User: How does a small binder grip a surface where a little exposed hydrocarbon sits among many charged side chains? The target is a DsbA family protein from Streptomyces, and the design is a 67-residue minibinder.

Target: MDNSTDSGTTLPQPSTGGYPHARASLDVWCDLQCPDCHRAQADLRALRERYGDALEIRLRHFPLEKNKHAYAAAQAFEEAYEQGKGEEYAGAVLERTKELSEQGEELLAQVAGELGLDAEEVSSALIDGRHLLVVDADQAEGKALGVTGTPTYVIDGQRLDGGKSQEGLRERIEEIADRLLGR

Starting design: MRPRFSGARNPEALLELFEDKFEEFREERAALDEGDREEFDREMGRKRERFEELIEELEELIAERRR

The two are predicted to dock like this:
């Protein structure tokens, strides 16, 4: 049942049709207003380049209470994802975390419009909360797995905390992925 | 569109969560006067549809894994 897609330039997408035969998965709990999640993008791109479809990389929402607009950003991401540009949307929002903090939810519709998405539908989704259930589910699973900050990676049941420092983190993920894939 | 929760570690727990949240949604609607319910239905139709989609997806996933 694993079908996934990956663009290699942003946070990984939720499960997609671009990973039809993935043999390993990496979950990344992220807050789209978190600068550390923005800094993680280079490592995630490198992992995608190295493993291709063998490693499914899934974005999981973990909005932090201190980030006032993180819940809105997660919901806007889910709408952008349904419109076909989730990975691009996450990347664009993460590049503008200060702007999101200062402008609030208006930025989220603006980014959607810049990507050619239906920005009015993104605004509607924020108003009616249609995607909040998905966000709450990701957060609840993250809490059950001991996630307390972002980014947090889970692969092969191992939680790797990447919040303040990501030194050596990609290498550890690669060691686990290599073992899972028999490499 | 691919399943949102195809890799879920505990789809039964997610289904319970989603059914509880959908029940809260239905109770919110039921508490409204008739005219307010009509407005609620217009404003919240996409949310209701999304809840139904997610619950159906989880039910199908659970059924597939039990085969």
């Amino acid at each position: 049942m694993d079908n996934s897609t990956d663009s290699g330039t942003t946070l990984p997408q939720p499960s997609t049709g671009g990973y039809p035969h993935a043999r390993a998965s990496l979950d990344v709990w992220c807050d789209l207003q978190c600068p550390d999640c923005h800094r993680a993008q280079a490592d995630l791109r490198a992992l995608r380049e190295r493993y291709g479809d063998a490693l499914e990389i899934r974005l999981r929402h973990f909005p932090l209470e201190k980030n006032k607009h993180a819940y809105a950003a997660a919901q806007a991401f889910e709408e952008a994802y349904e419109q076909g540009k989730g990975e691009e949307y996450a990347g664009a929002v993460l590049e503008r975390t200060k702007e999101l903090s200062e402008q609030g939810e208006e930025l989220l519709a603006q980014v959607a419009g810049e990507l050619g998405l239906d920005a009015e539908e993104v605004s509607s989704a924020l108003i009616d909360g249609r995607h909040l259930l998905v966000v709450d589910a990701d957060q609840a699973e993250g809490k059950a797995l001991g996630v307390t900050g972002t980014p947090t990676y889970v692969i092969d049941g191992q939680r790797l905390d990447g919040g303040k420092s990501q030194e050596g983190l990609r290498e550890r993920i690669e060691e686990i992925a290599d073992r899972l894939l028999g490499r | 569109m691919r399943p949102r929760f195809s890799g879920a570690r505990n789809p039964e727990a997610l289904l319970e969560l989603f059914e509880d949240k959908f029940e809260e949604f239905r109770e919110e609607r039921a508490a409204l006067d008739e005219g307010d319910r009509e407005e609620f239905d217009r404003e919240m139709g996409r949310k209701r549809e999304r809840f139904e989609e997610l619950i159906e997806e989880l039910e199908e996933l659970i059924a597939e894994r039990r085969r």

Expert: It has to cover nonpolar groups without stranding charges away from water. The target offers Leu133, Val134 and Ala137 on a helix, surrounded by acids and arginines. The binder meets this patch with an N-terminal loop and two helices, using Phe5, Leu14, Phe18, Phe51 and Leu54, while its Arg4 pairs with the target's Glu78 and Asp138. All structures and outcomes here come from comparing computed models, not from measurement. Each variant is judged against the working design, the best so far.

User: What does changing the binder's Arg2 to Gln do?

Expert: Predicted binding is about the same. Arg2, in the N-terminal loop, only grazes the target's Tyr81, and Gln2 finds no lasting partner. The binder moves a little, but there seems to be little here to lose.

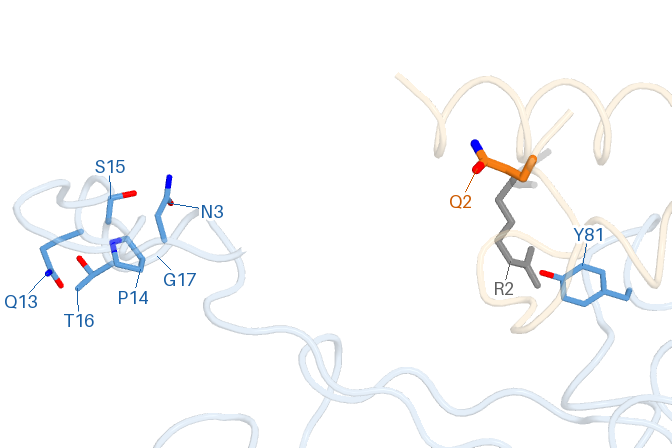
Arg2 to Gln near the target's Gln13 and Tyr81, with the old side chain gray, the new one orange and target residues blue. Dashes in these pictures mark polar contacts in a single prediction; the description keeps to bonds found in a majority of the models.

User: And Glu64 to Asp, near the end of the second helix?

Expert: No change is predicted. Neither acid holds a contact with the target, so shortening the side chain leaves the interface alone.

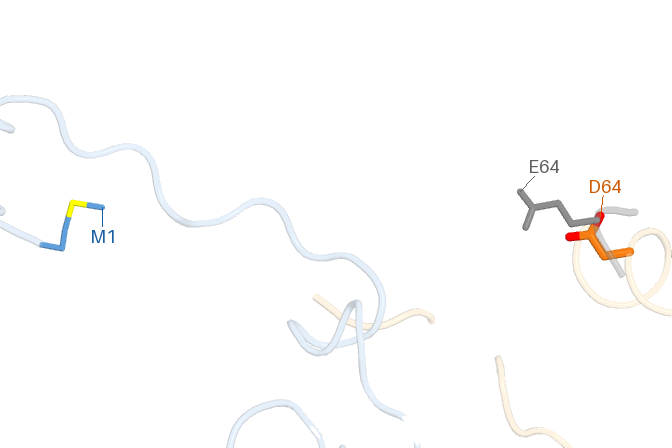
Glu64 to Asp, with the target's Met1.

User: What about Leu17 to Phe, in the first helix?

Expert: The prediction is neutral. Leu17 makes no consistent contact, whereas the larger ring reaches the target's Leu133 and Asp136 as the binder adjusts its position. Touching more of the target does not by itself bring a gain, and Leu17 stays.

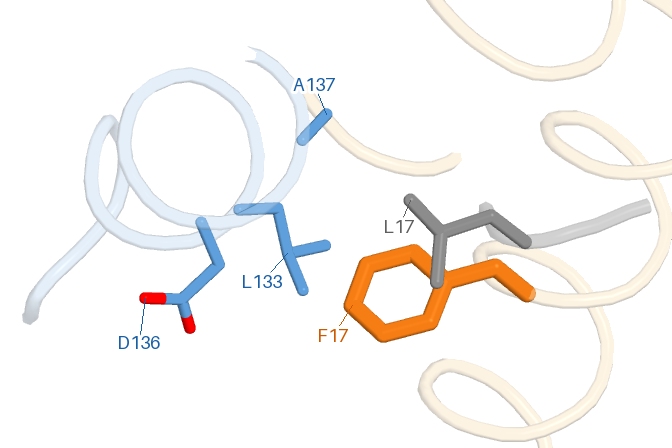
Leu17 to Phe, with the target's Leu133, Asp136 and Ala137.

User: How does Arg46 to Trp fare?

Expert: It gives a large predicted loss. In the second helix, Arg46 forms a salt bridge with the target's Glu121 and lies against its Arg130, despite their like charges. With Trp, the model cannot place the binder reliably, so there are no new contacts to read. A bulky, rigid ring may be hard to accommodate at this charged edge.

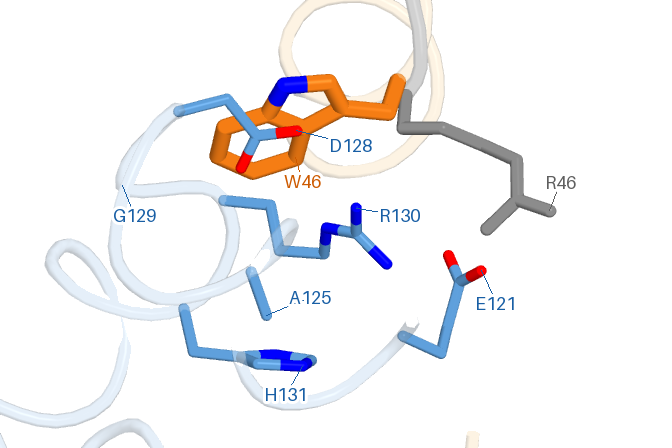
Arg46 to Trp, laid onto the earlier design's pose, with the target's Glu121, Asp128 and Arg130.

User: Suppose Lys21, in the first helix, becomes Met?

Expert: That is predicted to impair binding. Both side chains rest against the target's Leu133, though the binder settles somewhat differently and its Glu53 leaves the like-charged Glu82 of the target. These contacts do not explain the loss. Possibly a positive tip suits this acid-rich surface better than a neutral one.

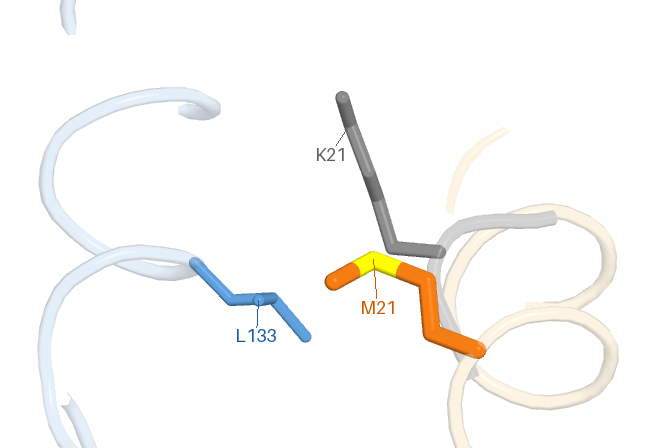
Lys21 to Met, with the target's Leu133.

User: What happens with Phe18 to Leu, on the same helix?

Expert: Modelled binding holds level. Phe18 covers the target's Leu133 and Ala137, while Leu18 retains only Leu133. The binder shifts, and its Phe5 slips off the target's Val134. A smaller nonpolar side chain appears adequate, but offers no reason to replace Phe18.

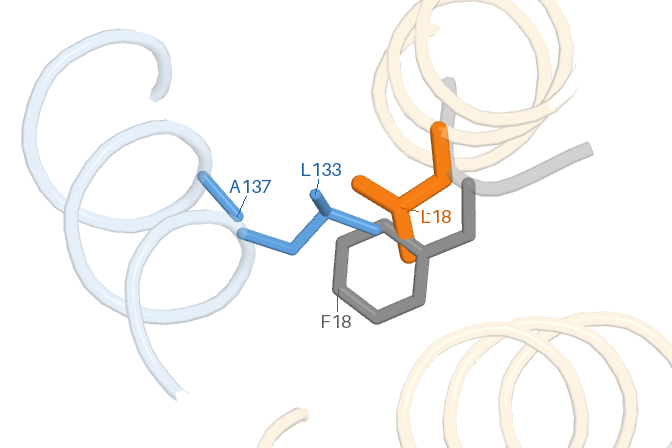
Phe18 to Leu, with the target's Leu133 and Ala137.

User: And Phe18 to Lys?

Expert: This is a predicted loss. Lys18 gives up the target's Leu133 and Ala137 for a salt bridge with its Asp136, and the binder docks in a different arrangement. Since Leu is tolerated, the position probably needs to cover Leu133 with hydrocarbon, and an ion pair does not make up for that.

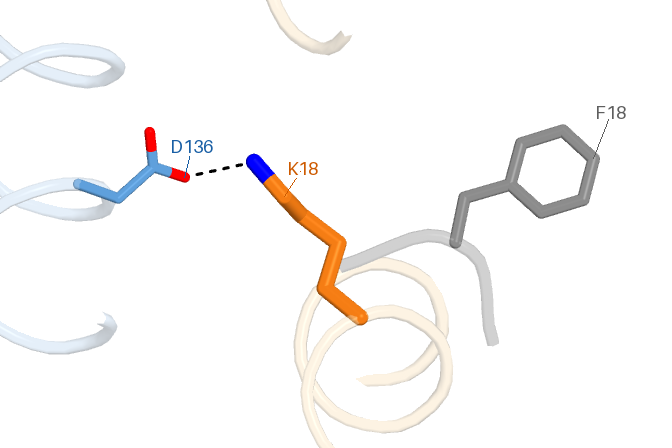
Phe18 to Lys, with the old binder laid onto the new pose and the target's Asp136 drawn.

User: Back at position 46, what does Arg46 to Gln do?

Expert: It leaves predicted binding essentially unchanged. Gln46 still lies against the target's Arg130, shedding both the charge repulsion there and the salt bridge with Glu121. Elsewhere, the binder's Leu14 reaches the target's Glu141. The bridge therefore looks dispensable, which suggests that Trp's trouble is its bulk or shape.

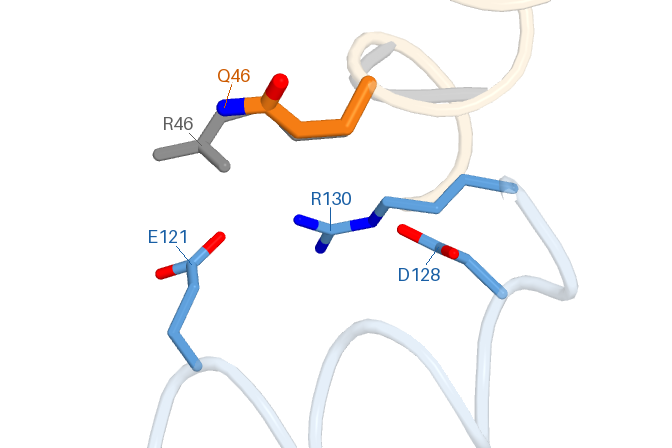
Arg46 to Gln, with the target's Glu121, Asp128 and Arg130.

User: What about Arg50 to Leu, a turn further along?

Expert: Neither a gain nor a loss is predicted. Leu50 keeps the contact with the target's Arg130 but cannot form Arg50's salt bridge with Glu82. As the binder readjusts, its Arg46 switches from the target's Glu121 to Glu82, and its Glu53 moves away from that acid. The neighboring arginine may be compensating.

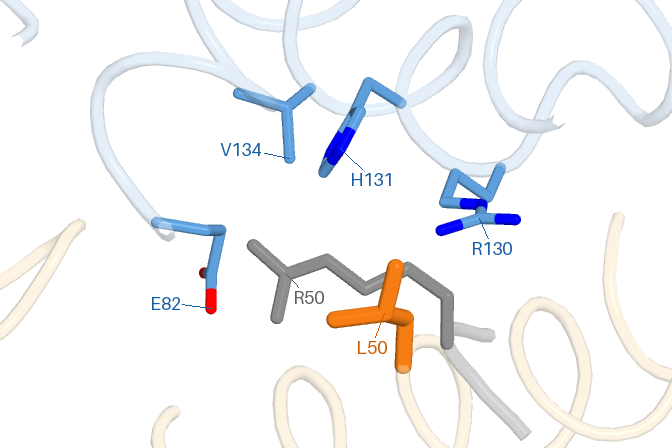
Arg50 to Leu, with the target's Glu82, Arg130 and Val134.

User: How does Arg2 to Ser compare?

Expert: The two come out about even in the prediction. With the binder slightly displaced, Ser2 brushes the target's Glu56 and Tyr81, a contact as marginal as the one Arg2 makes with Tyr81.

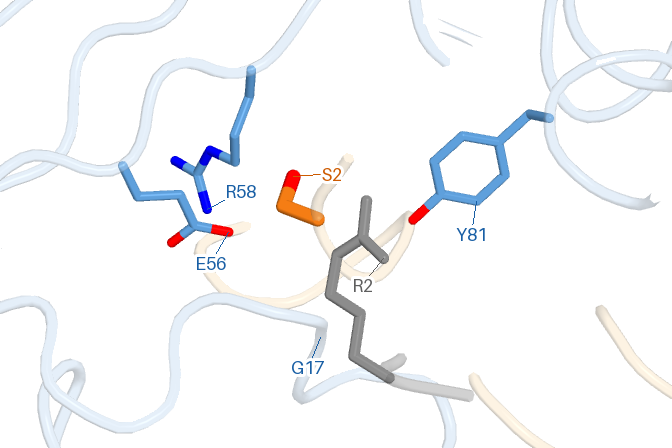
Arg2 to Ser, with the old binder laid onto the new pose and the target's Glu56, Arg58 and Tyr81 drawn.

User: And Arg2 to Leu?

Expert: No difference in binding is expected. Leu2 loses the faint touch on the target's Tyr81 and gains nothing. Charged, polar and nonpolar side chains all fare alike here, so the position seems to contribute little.

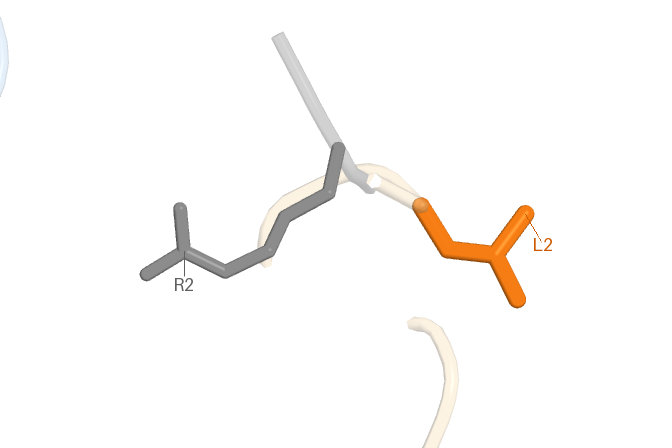
Arg2 to Leu, with the old binder laid onto the new pose and no target residue near enough to draw.

User: What does Glu64 to Leu do?

Expert: Predicted binding stays where it is. Like Glu and Asp, Leu64 has no stable partner on the target, so removing the charge has little to act on. The working design is still the starting sequence.

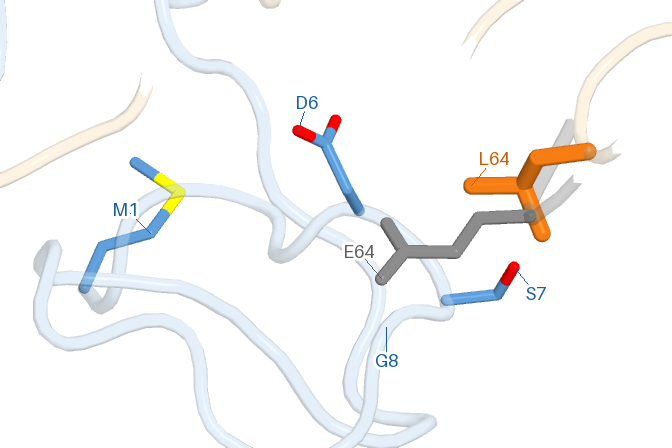
Glu64 to Leu, with the target's Met1, Asp6, Ser7 and Gly8.

User: What about Gly7 to His, in the N-terminal loop?

Expert: It is predicted to improve binding. Gly7, having no side chain, hardly reaches Arg58 on one of the target's strands. His7 lies against that arginine and hydrogen-bonds to it. A neutral imidazole can accept a hydrogen bond and offer a flat face to a guanidinium group, which plausibly explains the gain. The binder's Leu17 also meets the target's Asp136, and its Glu53 draws away from the target's Glu82. His7 joins the working design.

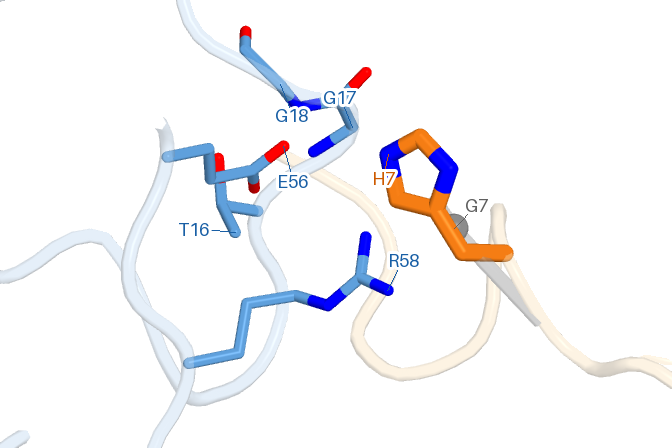
Gly7 to His, with the target's Glu56 and Arg58.

User: With His7 in place, what does Lys47 to Arg do?

Expert: The result is a predicted gain. In the second helix, Lys47 rests on the target's Gly129 and Arg130. Arg47 keeps that contact, extends it to Asp128 and hydrogen-bonds to that residue's backbone. The charge is unchanged, so the benefit probably comes from the reach and hydrogen-bond donors of the guanidinium group. A new salt bridge between the binder's Lys21 and the target's Asp136 may help too. The working design now carries His7 and Arg47.

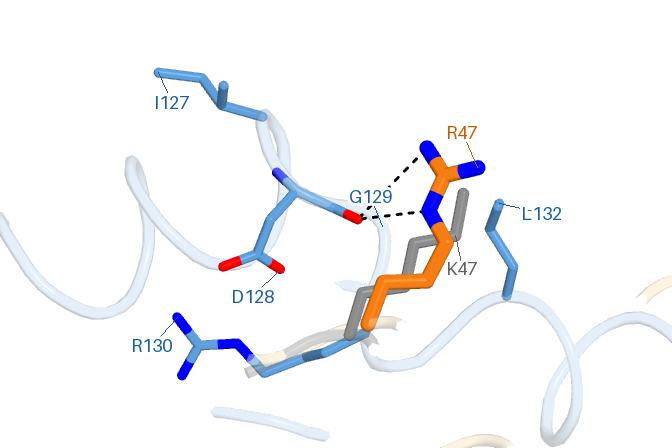
Lys47 to Arg, with the target's Asp128, Gly129 and Arg130.

User: How does Phe5 to Tyr fare in that design?

Expert: The substitution is predicted to impair binding. In the loop, Phe5 sits on the target's Val134 and Ala137, but Tyr5 holds only Ala137. The binder moves, its Arg4 loses the salt bridge with the target's Asp138, and its Arg9 loses a backbone hydrogen bond to the target's Glu141, along with an unfavorable approach to Arg58. The added hydroxyl probably fits this nonpolar spot poorly and unsettles the surrounding loop.

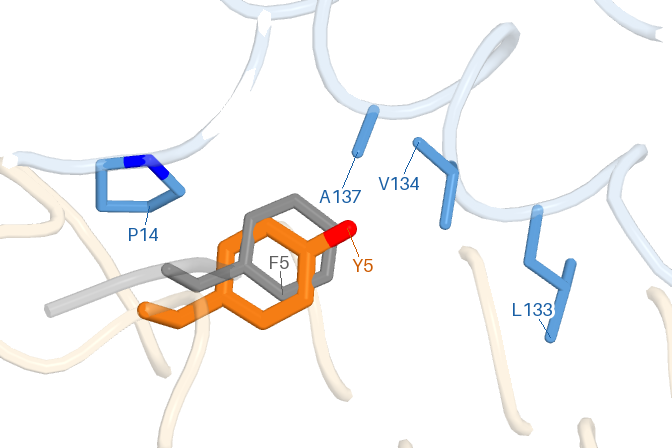
Phe5 to Tyr, with the target's Leu133, Val134 and Ala137.

User: And Arg9 to Tyr, further along the loop?

Expert: Binding is predicted to be much the same. In the working design, Arg9 forms a salt bridge with the target's Asp27 and touches Leu145, but sits near the positive Arg58 and Arg60. Tyr9 hydrogen-bonds to Asp27 and lies against Trp29, Glu141 and Leu145. The backbone hydrogen bond to Glu141 survives, and the binder's Asn10 adds its own. Better packing and less repulsion may simply offset the lost ion pair. Arg9 stays.

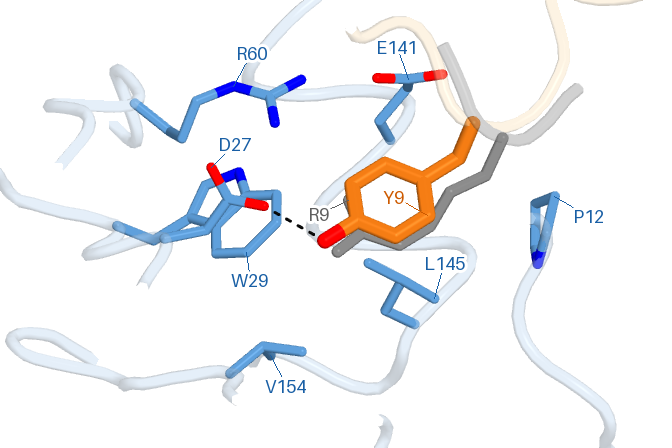
Arg9 to Tyr, with the target's Asp27, Trp29, Glu141 and Leu145.

User: What about Arg46 to Lys?

Expert: The predicted effect is negligible. Lys46 keeps the contact with the target's Arg130 but does not bridge to Glu121. As with Gln, a slim, flexible, polar side chain seems to be enough.

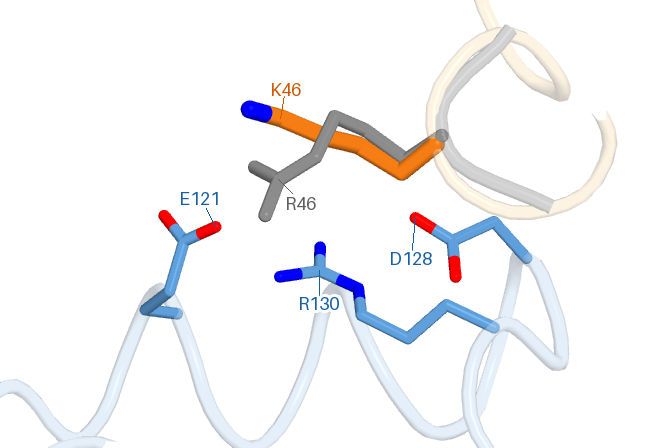
Arg46 to Lys, with the target's Glu121, Asp128 and Arg130.

User: What does Ser6 to Pro do in the loop?

Expert: It makes no appreciable difference to predicted binding. Ser6 has no regular partner, while Pro6 touches the target's Thr16. Proline also restricts the backbone, but neither feature yields an advantage, and Ser6 remains.

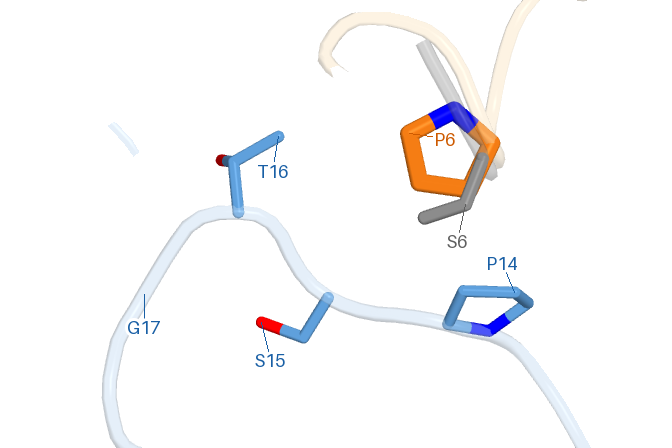
Ser6 to Pro, with the target's Pro14, Ser15 and Thr16.

User: Which design comes out best overall?

Expert: It is the one carrying Gly7 to His and Lys47 to Arg. Together they give a large predicted gain over the start, with a confidently modelled interface.

Final design: MRPRFSHARNPEALLELFEDKFEEFREERAALDEGDREEFDREMGRRRERFEELIEELEELIAERRR

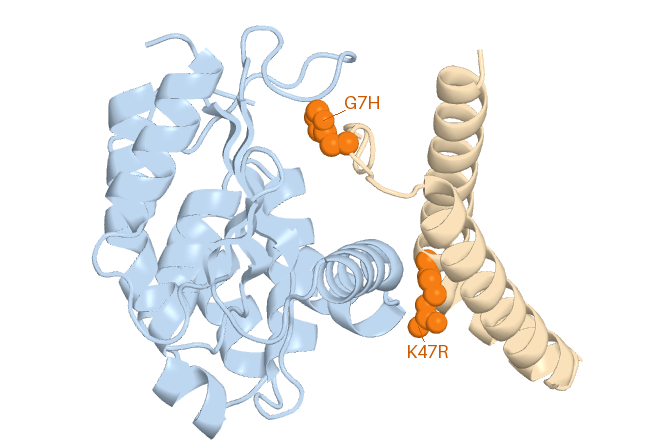
The whole final complex, with the target pale blue, the binder pale orange and the side chains that differ from the start as orange spheres.

User: So what does this target want from a binder?

Expert: The predictions favor a nonpolar center over the target's Leu133, Val134 and Ala137. On the binder, that means Phe at position 5 and Phe or Leu at 18, alongside Leu14, Phe51 and Leu54, whose roles are inferred from contacts alone.

Around that center, they favor well-placed polar groups: His7 against the target's Arg58, Arg47 reaching the backbone of the target's Asp128, and Lys21 beside the target's Leu133 and Asp136. The binder's Arg4 pairs with the target's Glu78 and Asp138, though no variant tests it. Binder position 9 accepts Arg or Tyr, position 46 accepts Arg, Lys or Gln, and positions 2, 6, 17, 50 and 64 tolerate the substitutions tried.

The predictions argue against a hydroxyl on the ring at position 5, Lys at 18, Met at 21 and, most strongly, Trp at 46. They favor keeping the nonpolar patch covered and adding hydrogen bonds at its rim, without assuming that every new contact or salt bridge helps.